User: The target is a putative transcriptional regulator from the Parcubacteria group, possibly just one domain: MSQVISKKTDKKIKNEPVCGKALARGLKIFGDTWTLFIINSLSSGEKRFCELQREVGDLNPVTLTNRLKTLEGEGFIDRKKEAIDKLSVSYLLTKKGRGMLPVLKKIESFAKQYV

The starting antibody Fv is: VH: QVQLVQSGAEVKKPGASVKLSCKASGFTFTDYLMSWVRQAPGQGLEWMGEIDPKKGETNYAQKFQGRVTITADTSTSTAYMELSSLRSEDTAVYYCARELKVYPPSIPRIPYPYFDSWGQGTLVTVSS VL: DIQMTQSPSSLSASVGDKVTITCHASQGVFNYLAWYQQKPGKAPKPLIYAASYLASGVPSRFSGGGSGADYTLTISSLQPEDFATYYCQQVLVLPFTFGQGTKVEIK

The two are predicted to dock like this:
């Protein structure tokens, strides 16, 4: 009797987040320090890969690329070819991505007061 | 020169649908987002939704989700807005507008959007 | 949704007066703010983008200011053609919401 209950409980706890669906989706995207640093860097304007890499603390190029692909795939950033050099690529926040700026501001305000 | 020319006024009964058009000229239609904004008589402006004509992607204000459909025909450079299940509260002038992104002189790396060109507006009257 | 509240709802002023209209956002909008002028029976026309930059062809008597959640539109010397309703709009996040408008009447 107790073995069946333990097996059921253990499986559900391991595979599901404790929080609600919307928060879980958000944390899967934004629950990473480097992702928030990328958004913060892009809040001051569009940046090329090397500029982003430097501003987020020289993150491993493979890791930075994967974070950028996730953000682009979720619609939070876009890629833009430079007008002068059409082979050069810059990254910028989309309308959806700009929605994270108030969130970053609230994290900052909280940290100033309590951290 | 940039122009947005809208279809003519419509009179509809409650429960009907209306489909408005907005023909663009003087610019590359697929390079700009197009929005629809309405204004009830004596009231302010209300953003309804937008379309990216290149990708066909749309976004709607939650208030209109399920009743509004925005489409674009790139071969004719025309945006469309269809509003279904019309009510008397939907009586308004409906505008299309082009979204322009500009890099301000002092902030050259941040593009700011605004609606730089507007159609002349289309009056839709919903009455029983 | 970000709510935009304009003040005043209407005003009357004389030609040559300085007019100031305020726009309060329910949260900071990071200068993603535009101003529009609308005359009766006409479509809105852009005046200001990025809180403080003049749109093309806009007379220099118009200026925009503010930051965070609080923004202003100023007409330094009101002209007869400035009789209109003025709207602010936040363009930070969808839905792009407008203020309720400020009607400027010439005495």
């Amino acid at each position: 009797m107790s073995q069946v209950i333990s097996k059921k409980t253990d499986k559900k706890i391991k595979n599901e987040p404790v929080c609600g669906k919307a928060l879980a989706r958000g944390l899967k995207i934004f629950g990473d320090t480097w992702t928030l640093f990328i958004i913060n860097s892009l809040s001051s304007g569009e940046k090329r890969f090397c500029e982003l890499q430097r501003e987020v603390g020289d993150l491993n190029p493979v890791t930075l690329t994967n974070r950028l692909k996730t953000l682009e795939g979720e619609g939070f950033i876009d890629r833009k070819k430079e007008a002068i050099d059409k082979l050069s690529v810059s990254y910028l926040l989309t309308k959806k991505g700009r929605g994270m700026l108030p969130v970053l501001k609230k994290i900052e305000s909280f940290a100033k007061q309590y951290v | 020169q940039v122009q947005l020319v809208q279809s003519g006024a419509e009179v509809k009964k409650p429960g009907a649908s209306v489909k408005l058009s907005c023909k663009a000229s003087g610019f590359t239609f697929t390079d700009y987002l197009m929005s629809w904004v309405r204004q009830a008589p004596g009231q302010g402006l209300e953003w309804m939704g937008e379309i990216d004509p290149k990708k066909g992607e749309t976004n709607y204000a939650q208030k209109f989700q399920g009743r509004v459909t925005i489409t674009a025909d790139t071969s004719t450079s025309t945006a469309y807005m269809e509003l279904s299940s019309l009510r008397s509260e939907d009586t308004a002038v409906y505008y299309c507008a082009r979204e322009l992104k500009v890099y301000p002189p002092s902030i050259p790396r941040i593009p700011y959007p605004y609606f730089d060109s507007w159609g002349q507006g289309t009056l839709v009257t919903v009455s029983s | 949704d970000i709510q935009m509240t304009q003040s005043p709802s209407s005003l009357s002023a004389s030609v040559g007066d300085k007019v100031t209209i305020t726009c309060h956002a329910s949260q900071g909008v990071f200068n993603y703010l535009a101003w529009y002028q609308q005359k009766p029976g006409k479509a809105p026309k852009p005046l200001i983008y990025a809180a403080s930059y003049l749109a093309s062809g806009v007379p220099s008597r118009f200026s925009g200011g503010g930051s965070g959640a609080d923004y202003t539109l100023t007409i330094s010397s009101l002209q007869p053609e400035d009789f209109a309703t003025y709207y602010c709009q936040q363009v930070l996040v969808l839905p792009f919401t407008f203020g309720q408008g400020t009607k400027v009447e010439i005495k």

How does it sit?

Reply: All structures and binding effects here are computed, not measured. H: and L: mark heavy and light chains, each numbered sequentially; target residues have no prefix.

Against a target helix, H:E50 and H:E99 form salt bridges with K95, while light-chain loops pack on K95, R98, L101 and P102. CDR-H3 reaches across to S44, the G45–E46 loop and K80. Each trial modifies the template, the best design so far.

User: What does the first trial, H:R109->T, H:P111->R and H:P113->T, do?

Reply: In CDR-H3, H:R109 packs on G45, bonds backbone to backbone with E46 and pairs with E51. H:P111 grazes E46 and L92, and H:P113 grazes R98. Computed binding goes down. No reliable pose emerges; losing a salt bridge and stiffening prolines together may unsettle the loop.

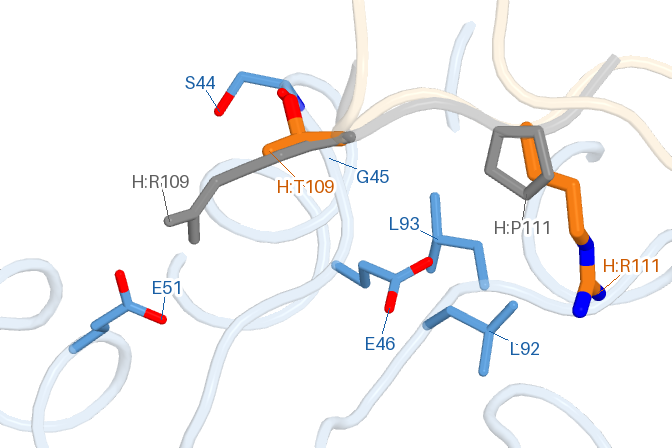
H:R109->T and H:P111->R overlaid on the template near G45, E46, E51 and L92, with old side chains gray, new ones orange and target residues blue. Dashes in these pictures mark polar contacts in a single prediction; the text follows the consensus of the predictions, so the two can differ.

User: And H:P111->R with L:L33->V?

Reply: The proline only brushes E46 and L92, and L:L33 in CDR-L1 has no steady contact. The pair is inferior by the score. Its placement is uncertain, and the old contacts don't explain why.

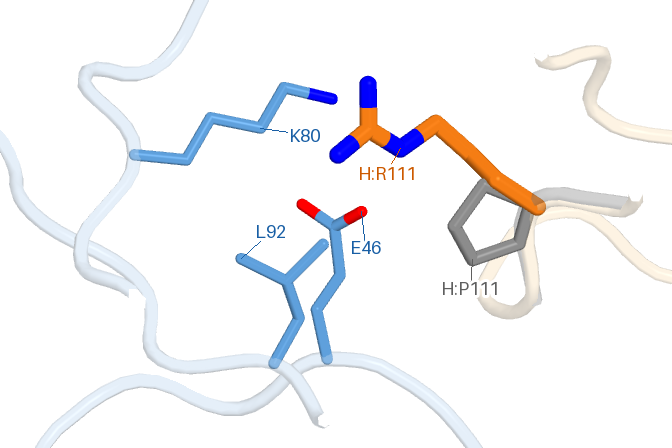
H:P111->R overlaid on the template near E46, K80 and L92.

User: How about H:E99->T, H:Y103->R and L:F30->Y?

Reply: H:E99 pairs with K95, H:Y103 hydrogen-bonds to E46 and K80, and L:F30 packs on L101 and P102. Predicted affinity falls, with no dependable pose. Removing an acid near K95 and putting arginine near K80 could both cost.

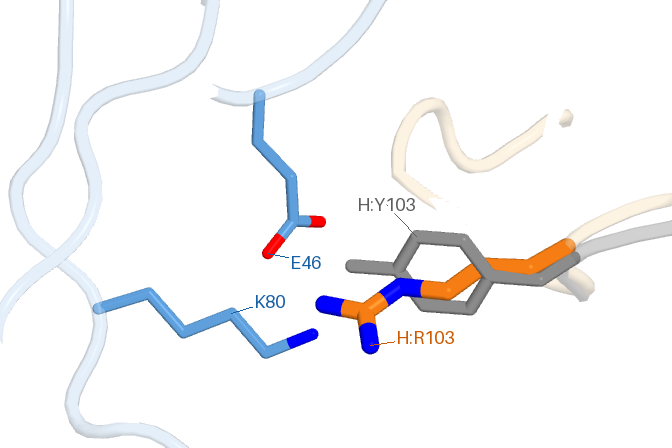
H:Y103->R overlaid on the template near E46 and K80.

User: What about H:L33->D, H:R109->T and L:V93->S?

Reply: H:L33 in CDR-H1 skims K95, H:R109 holds G45, E46 and E51, and L:V93 in CDR-L3 skims K95, R98 and G99. This comes out ahead in the prediction and becomes the template. H:D33 forms a salt bridge with K95, H:T109 keeps the loop contacts but loses E51, and L:S93 touches only lightly. L:Q27 now packs on P102. The new charge pair plausibly helps, though no replacement is isolated.

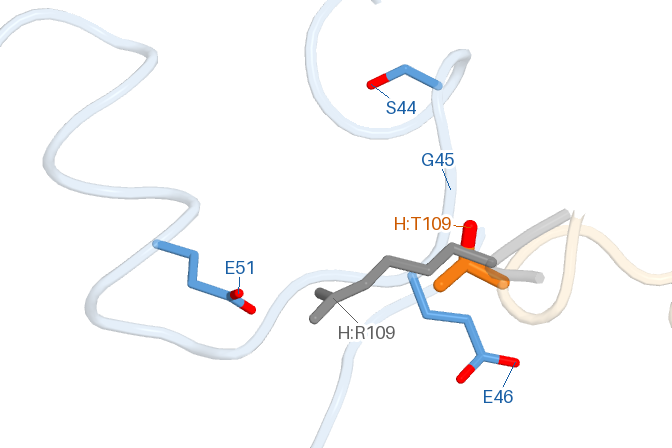
H:R109->T beside S44, G45, E46 and E51.

User: Next, H:D33->Y, L:G28->K and L:V91->S?

Reply: H:D33 pairs with K95, L:G28 grazes P102, and L:V91 bonds to R98 through its backbone. Computed binding goes down sharply. The pose is unresolved, but tyrosine cannot supply the charge that probably suits K95.

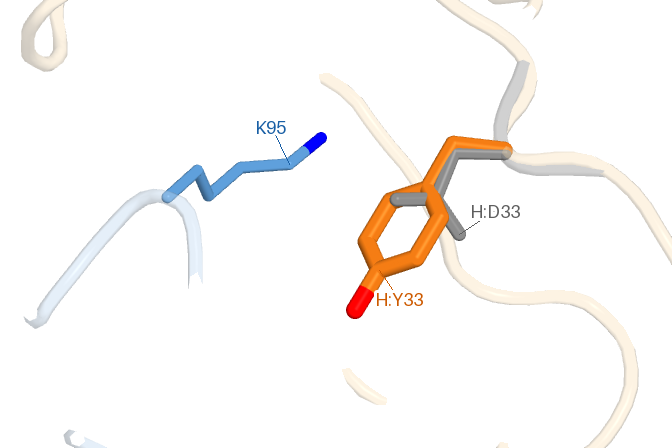
H:D33->Y overlaid on the template near K95.

User: What if CDR-L1 takes L:Q27->Y and L:F30->W?

Reply: Both old residues rest on P102, and L:F30 also on L101. The change is expected to hurt badly. No convincing pose forms, perhaps because larger rings crowd the helix.

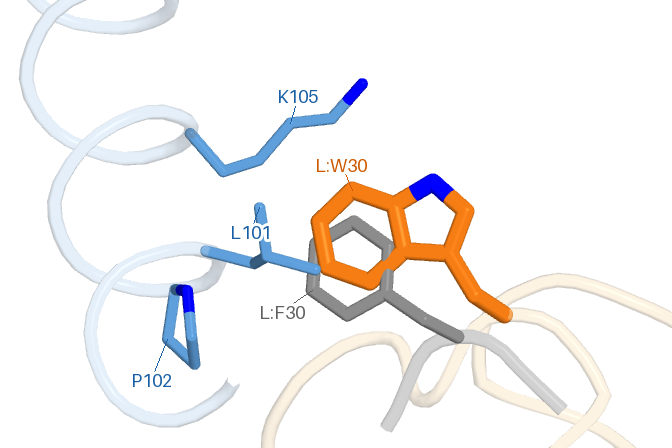
L:F30->W beside L101, P102 and K105.

User: And H:I110->S with H:P111->L?

Reply: H:I110 packs on S44 and G45, while H:P111 brushes L92. The variant comes out behind in the prediction. Serine only skims its partners, leucine barely reaches E46 and L92, and H:K101 approaches the like-charged K95. Lost packing and repulsion are likely causes.

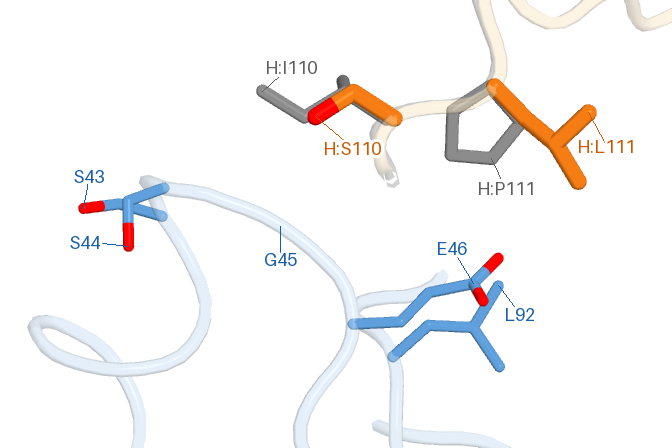
H:I110->S and H:P111->L beside S44, G45, E46 and L92.

User: How do H:T109->S, H:P113->Y and L:L92->E fare?

Reply: H:T109 holds G45 and E46, and H:P113 grazes R98. L:L92 packs on R98 and P102, its backbone bonding to R98. Predicted affinity falls steeply, leaving no trustworthy pose. Glutamate may be a poor substitute for nonpolar packing, even beside arginine.

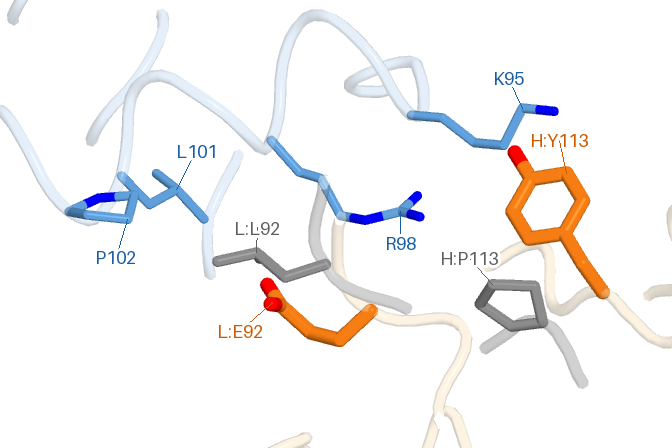
L:L92->E and H:P113->Y beside K95, R98, L101 and P102.

User: What about H:D33->K, H:P111->S and L:F30->D?

Reply: These positions pair with K95, brush L92 and cover L101 and P102, respectively. The design is far inferior by the score. It has no settled pose; lysine probably repels K95, and aspartate ill suits a hydrophobic patch.

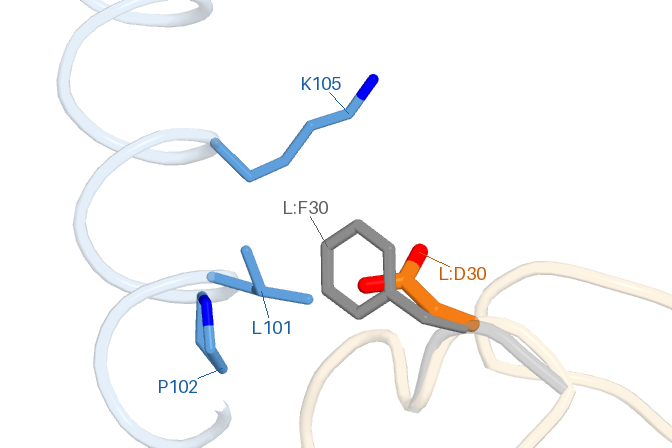
L:F30->D overlaid on the template near L101, P102 and K105.

User: And L:F30->V with L:F96->L?

Reply: L:F30 covers L101 and P102, and L:F96 in CDR-L3 lies against K95. Computed binding goes down a long way. Placement is uncertain, but smaller side chains may leave gaps where the rings were.

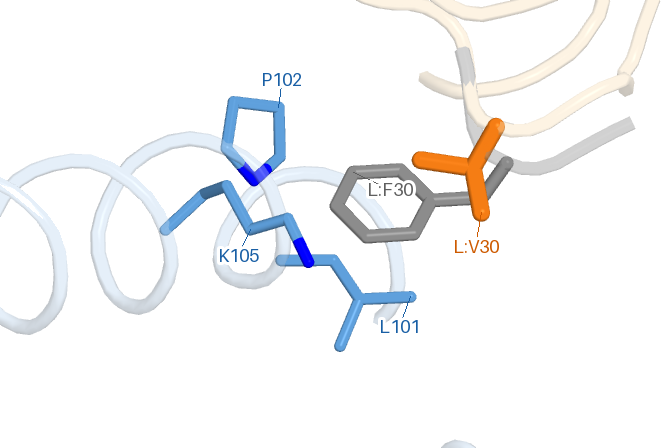
L:F30->V beside L101, P102 and K105.

User: What happens with H:P113->T, L:F30->Y and L:Y32->F?

Reply: H:P113 grazes R98, L:F30 rests on L101 and P102, and L:Y32 packs on R98. The set comes out far behind in the prediction, without a reliable pose. The aromatic positions may be sensitive to gaining or losing a hydroxyl, though the cause is not isolated.

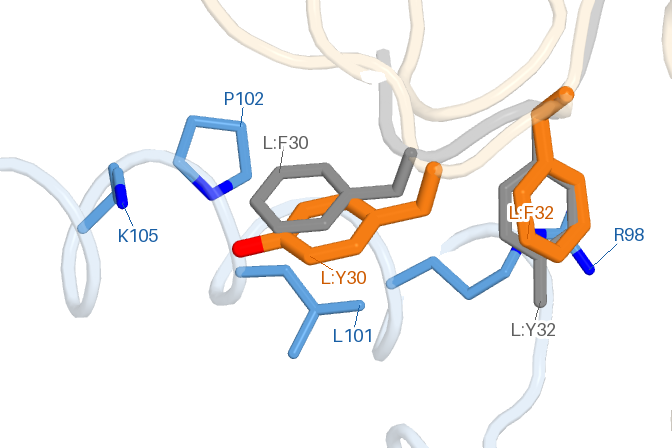
L:F30->Y and L:Y32->F beside R98, L101, P102 and K105.

User: And H:I107->S with L:P95->H?

Reply: Neither residue, in CDR-H3 and CDR-L3 respectively, steadily touches the target. Predicted affinity rises greatly, and this becomes the template. The new residues make no steady contact either, but L:S93 now hydrogen-bonds to the backbone of K95 and G99, and H:T109 packs on E46. Meanwhile L:V91 loses its bond to R98, L:L92 its packing on R98, and L:F96 its packing on K95. The benefit is probably indirect, through loop shape.

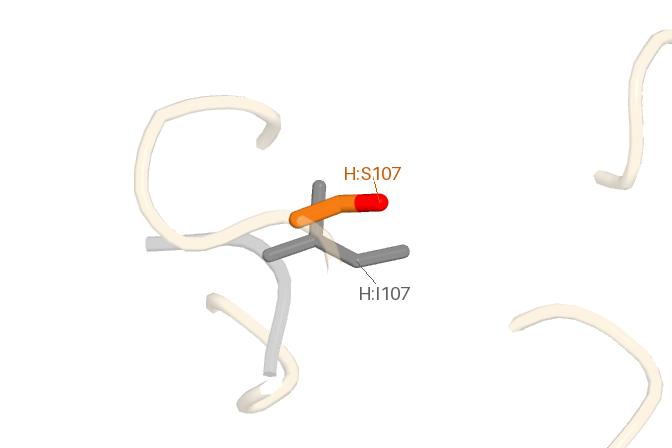
H:I107->S, with no target residue close enough to draw.

User: How about H:P111->Y, L:Y32->R and L:S93->N?

Reply: H:P111 skims E46, L:Y32 packs on R98, and L:S93 bonds to the helix backbone. These replacements are expected to hurt considerably. No clear pose results; arginine may repel R98, and asparagine may not fit where serine does.

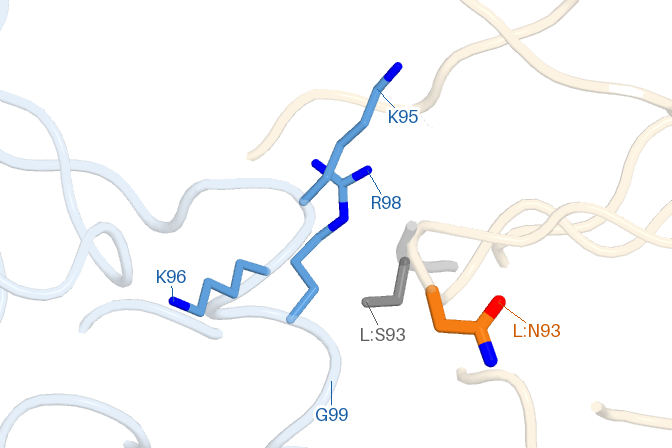
L:S93->N overlaid on the template near K95, K96, R98 and G99.

User: What do H:L100->E and H:P111->R do?

Reply: H:L100 in CDR-H3 has no steady contact, and H:P111 skims E46. Computed binding goes down markedly. H:E100 finds no partner, and H:R111 only grazes E46 and L92. The earlier L:V91, L:L92 and L:F96 contacts return, but the L:S93 bonds and H:T109 packing on E46 vanish, apparently a poor trade.

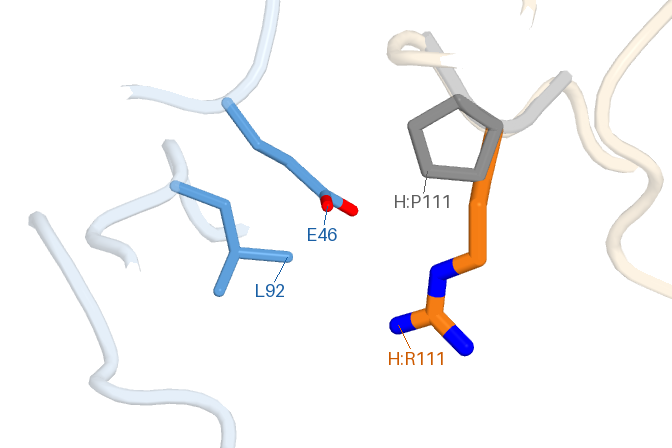
H:P111->R beside E46 and L92.

User: And H:T109->F with L:L94->I?

Reply: H:T109 lies against G45 and E46, and L:L94 against K95 and K96. The pair is much inferior by the score. With no firm pose, a bulky ring or altered branching may be spoiling a close fit.

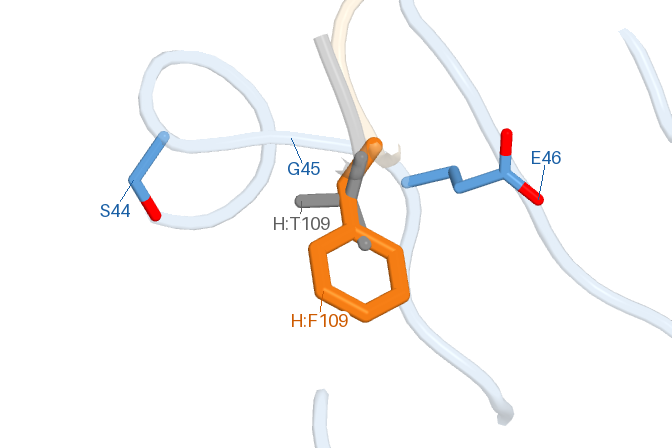
H:T109->F beside S44, G45 and E46.

User: What about H:L100->E, H:P111->R and H:P113->T?

Reply: H:L100 lacks steady contact, while the prolines graze E46 and R98, respectively. The combination is superior by the score and becomes the template. H:T113 hydrogen-bonds to R98, and H:R111 packs on L92 and bonds to R98 through its backbone. H:E100 still has no partner. L:V91 regains its R98 bond, while H:E50 loses packing on K95 and H:I110 on G45.

H:P113->T is the only difference from the earlier H:L100->E and H:P111->R pair, so it makes the difference here, perhaps by letting the loop settle around R98. Its appearance in earlier losing trials suggests that context matters.

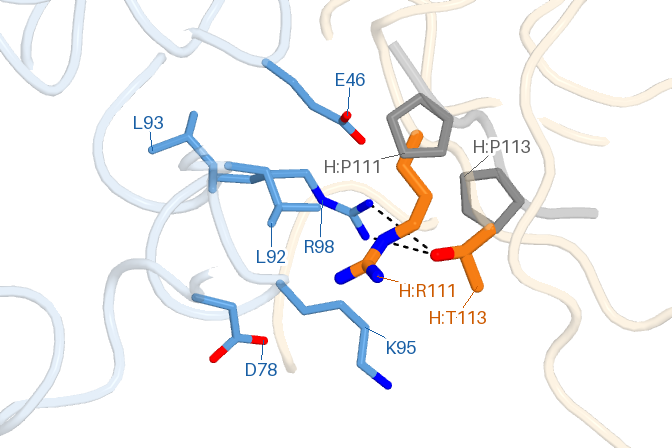
H:P111->R and H:P113->T beside E46, L92, K95 and R98.

User: And H:T113->S, L:Y32->D and L:L94->I?

Reply: H:T113 bonds to R98, L:Y32 packs on it, and L:L94 rests on K95 and K96. Predicted affinity falls heavily. The pose is unreliable, but an acid may not make up for the ring lost beside R98.

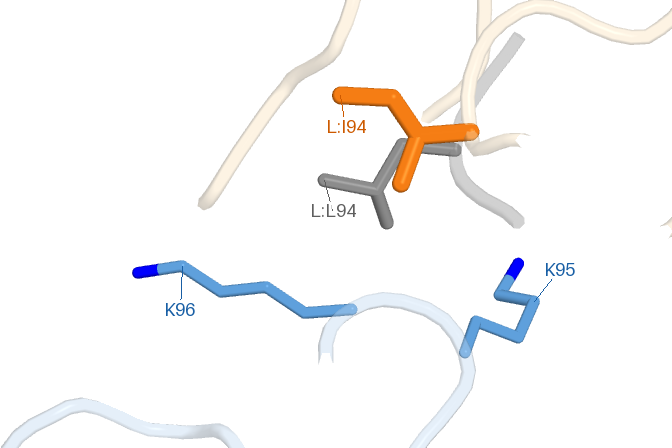
L:L94->I overlaid on the template near K95 and K96.

User: Which design is best overall, and what does this target want?

Reply: The best carries H:L33->D, H:L100->E, H:I107->S, H:R109->T, H:P111->R, H:P113->T, L:V93->S and L:P95->H. It comes out far ahead of the start in the prediction, with a confidently modelled interface: VH: QVQLVQSGAEVKKPGASVKLSCKASGFTFTDYDMSWVRQAPGQGLEWMGEIDPKKGETNYAQKFQGRVTITADTSTSTAYMELSSLRSEDTAVYYCAREEKVYPPSSPTIRYTYFDSWGQGTLVTVSS VL: DIQMTQSPSSLSASVGDKVTITCHASQGVFNYLAWYQQKPGKAPKPLIYAASYLASGVPSRFSGGGSGADYTLTISSLQPEDFATYYCQQVLSLHFTFGQGTKVEIK

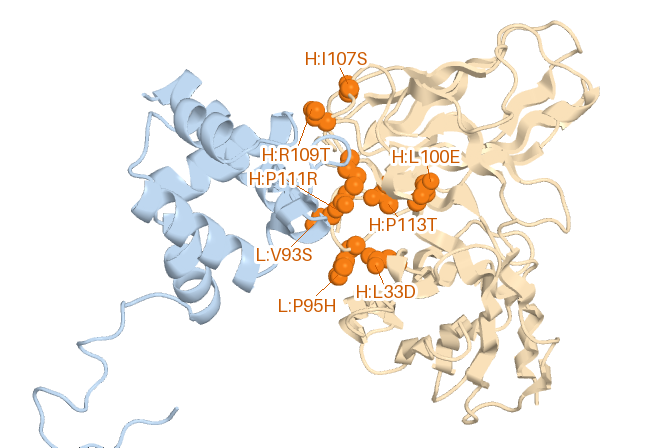
The final complex, with the target pale blue, the binder pale orange and side chains that differ from the start as orange spheres.

The predictions favor acids at H:33, H:50 and H:99 around K95, with L:L94 and L:F96 packing alongside. At R98 they favor packing from L:Y32 and L:L92, plus hydrogen bonds from H:T113 and nearby binder backbone. Small, polar L:S93 suits the helix backbone, and L:F30 suits L101 and P102. Across the site, H:Y103 bonds to E46 and K80, while compact H:T109 and nonpolar H:I110 fit S44 through E46. H:S107 with L:H95 appears to help indirectly.

The predictions disfavor positive charges facing K95 or R98, charges replacing hydrophobic packing, bulk at H:109 and every replacement tried at L:F30. Since replacements always come in groups, these single-position preferences remain inferences.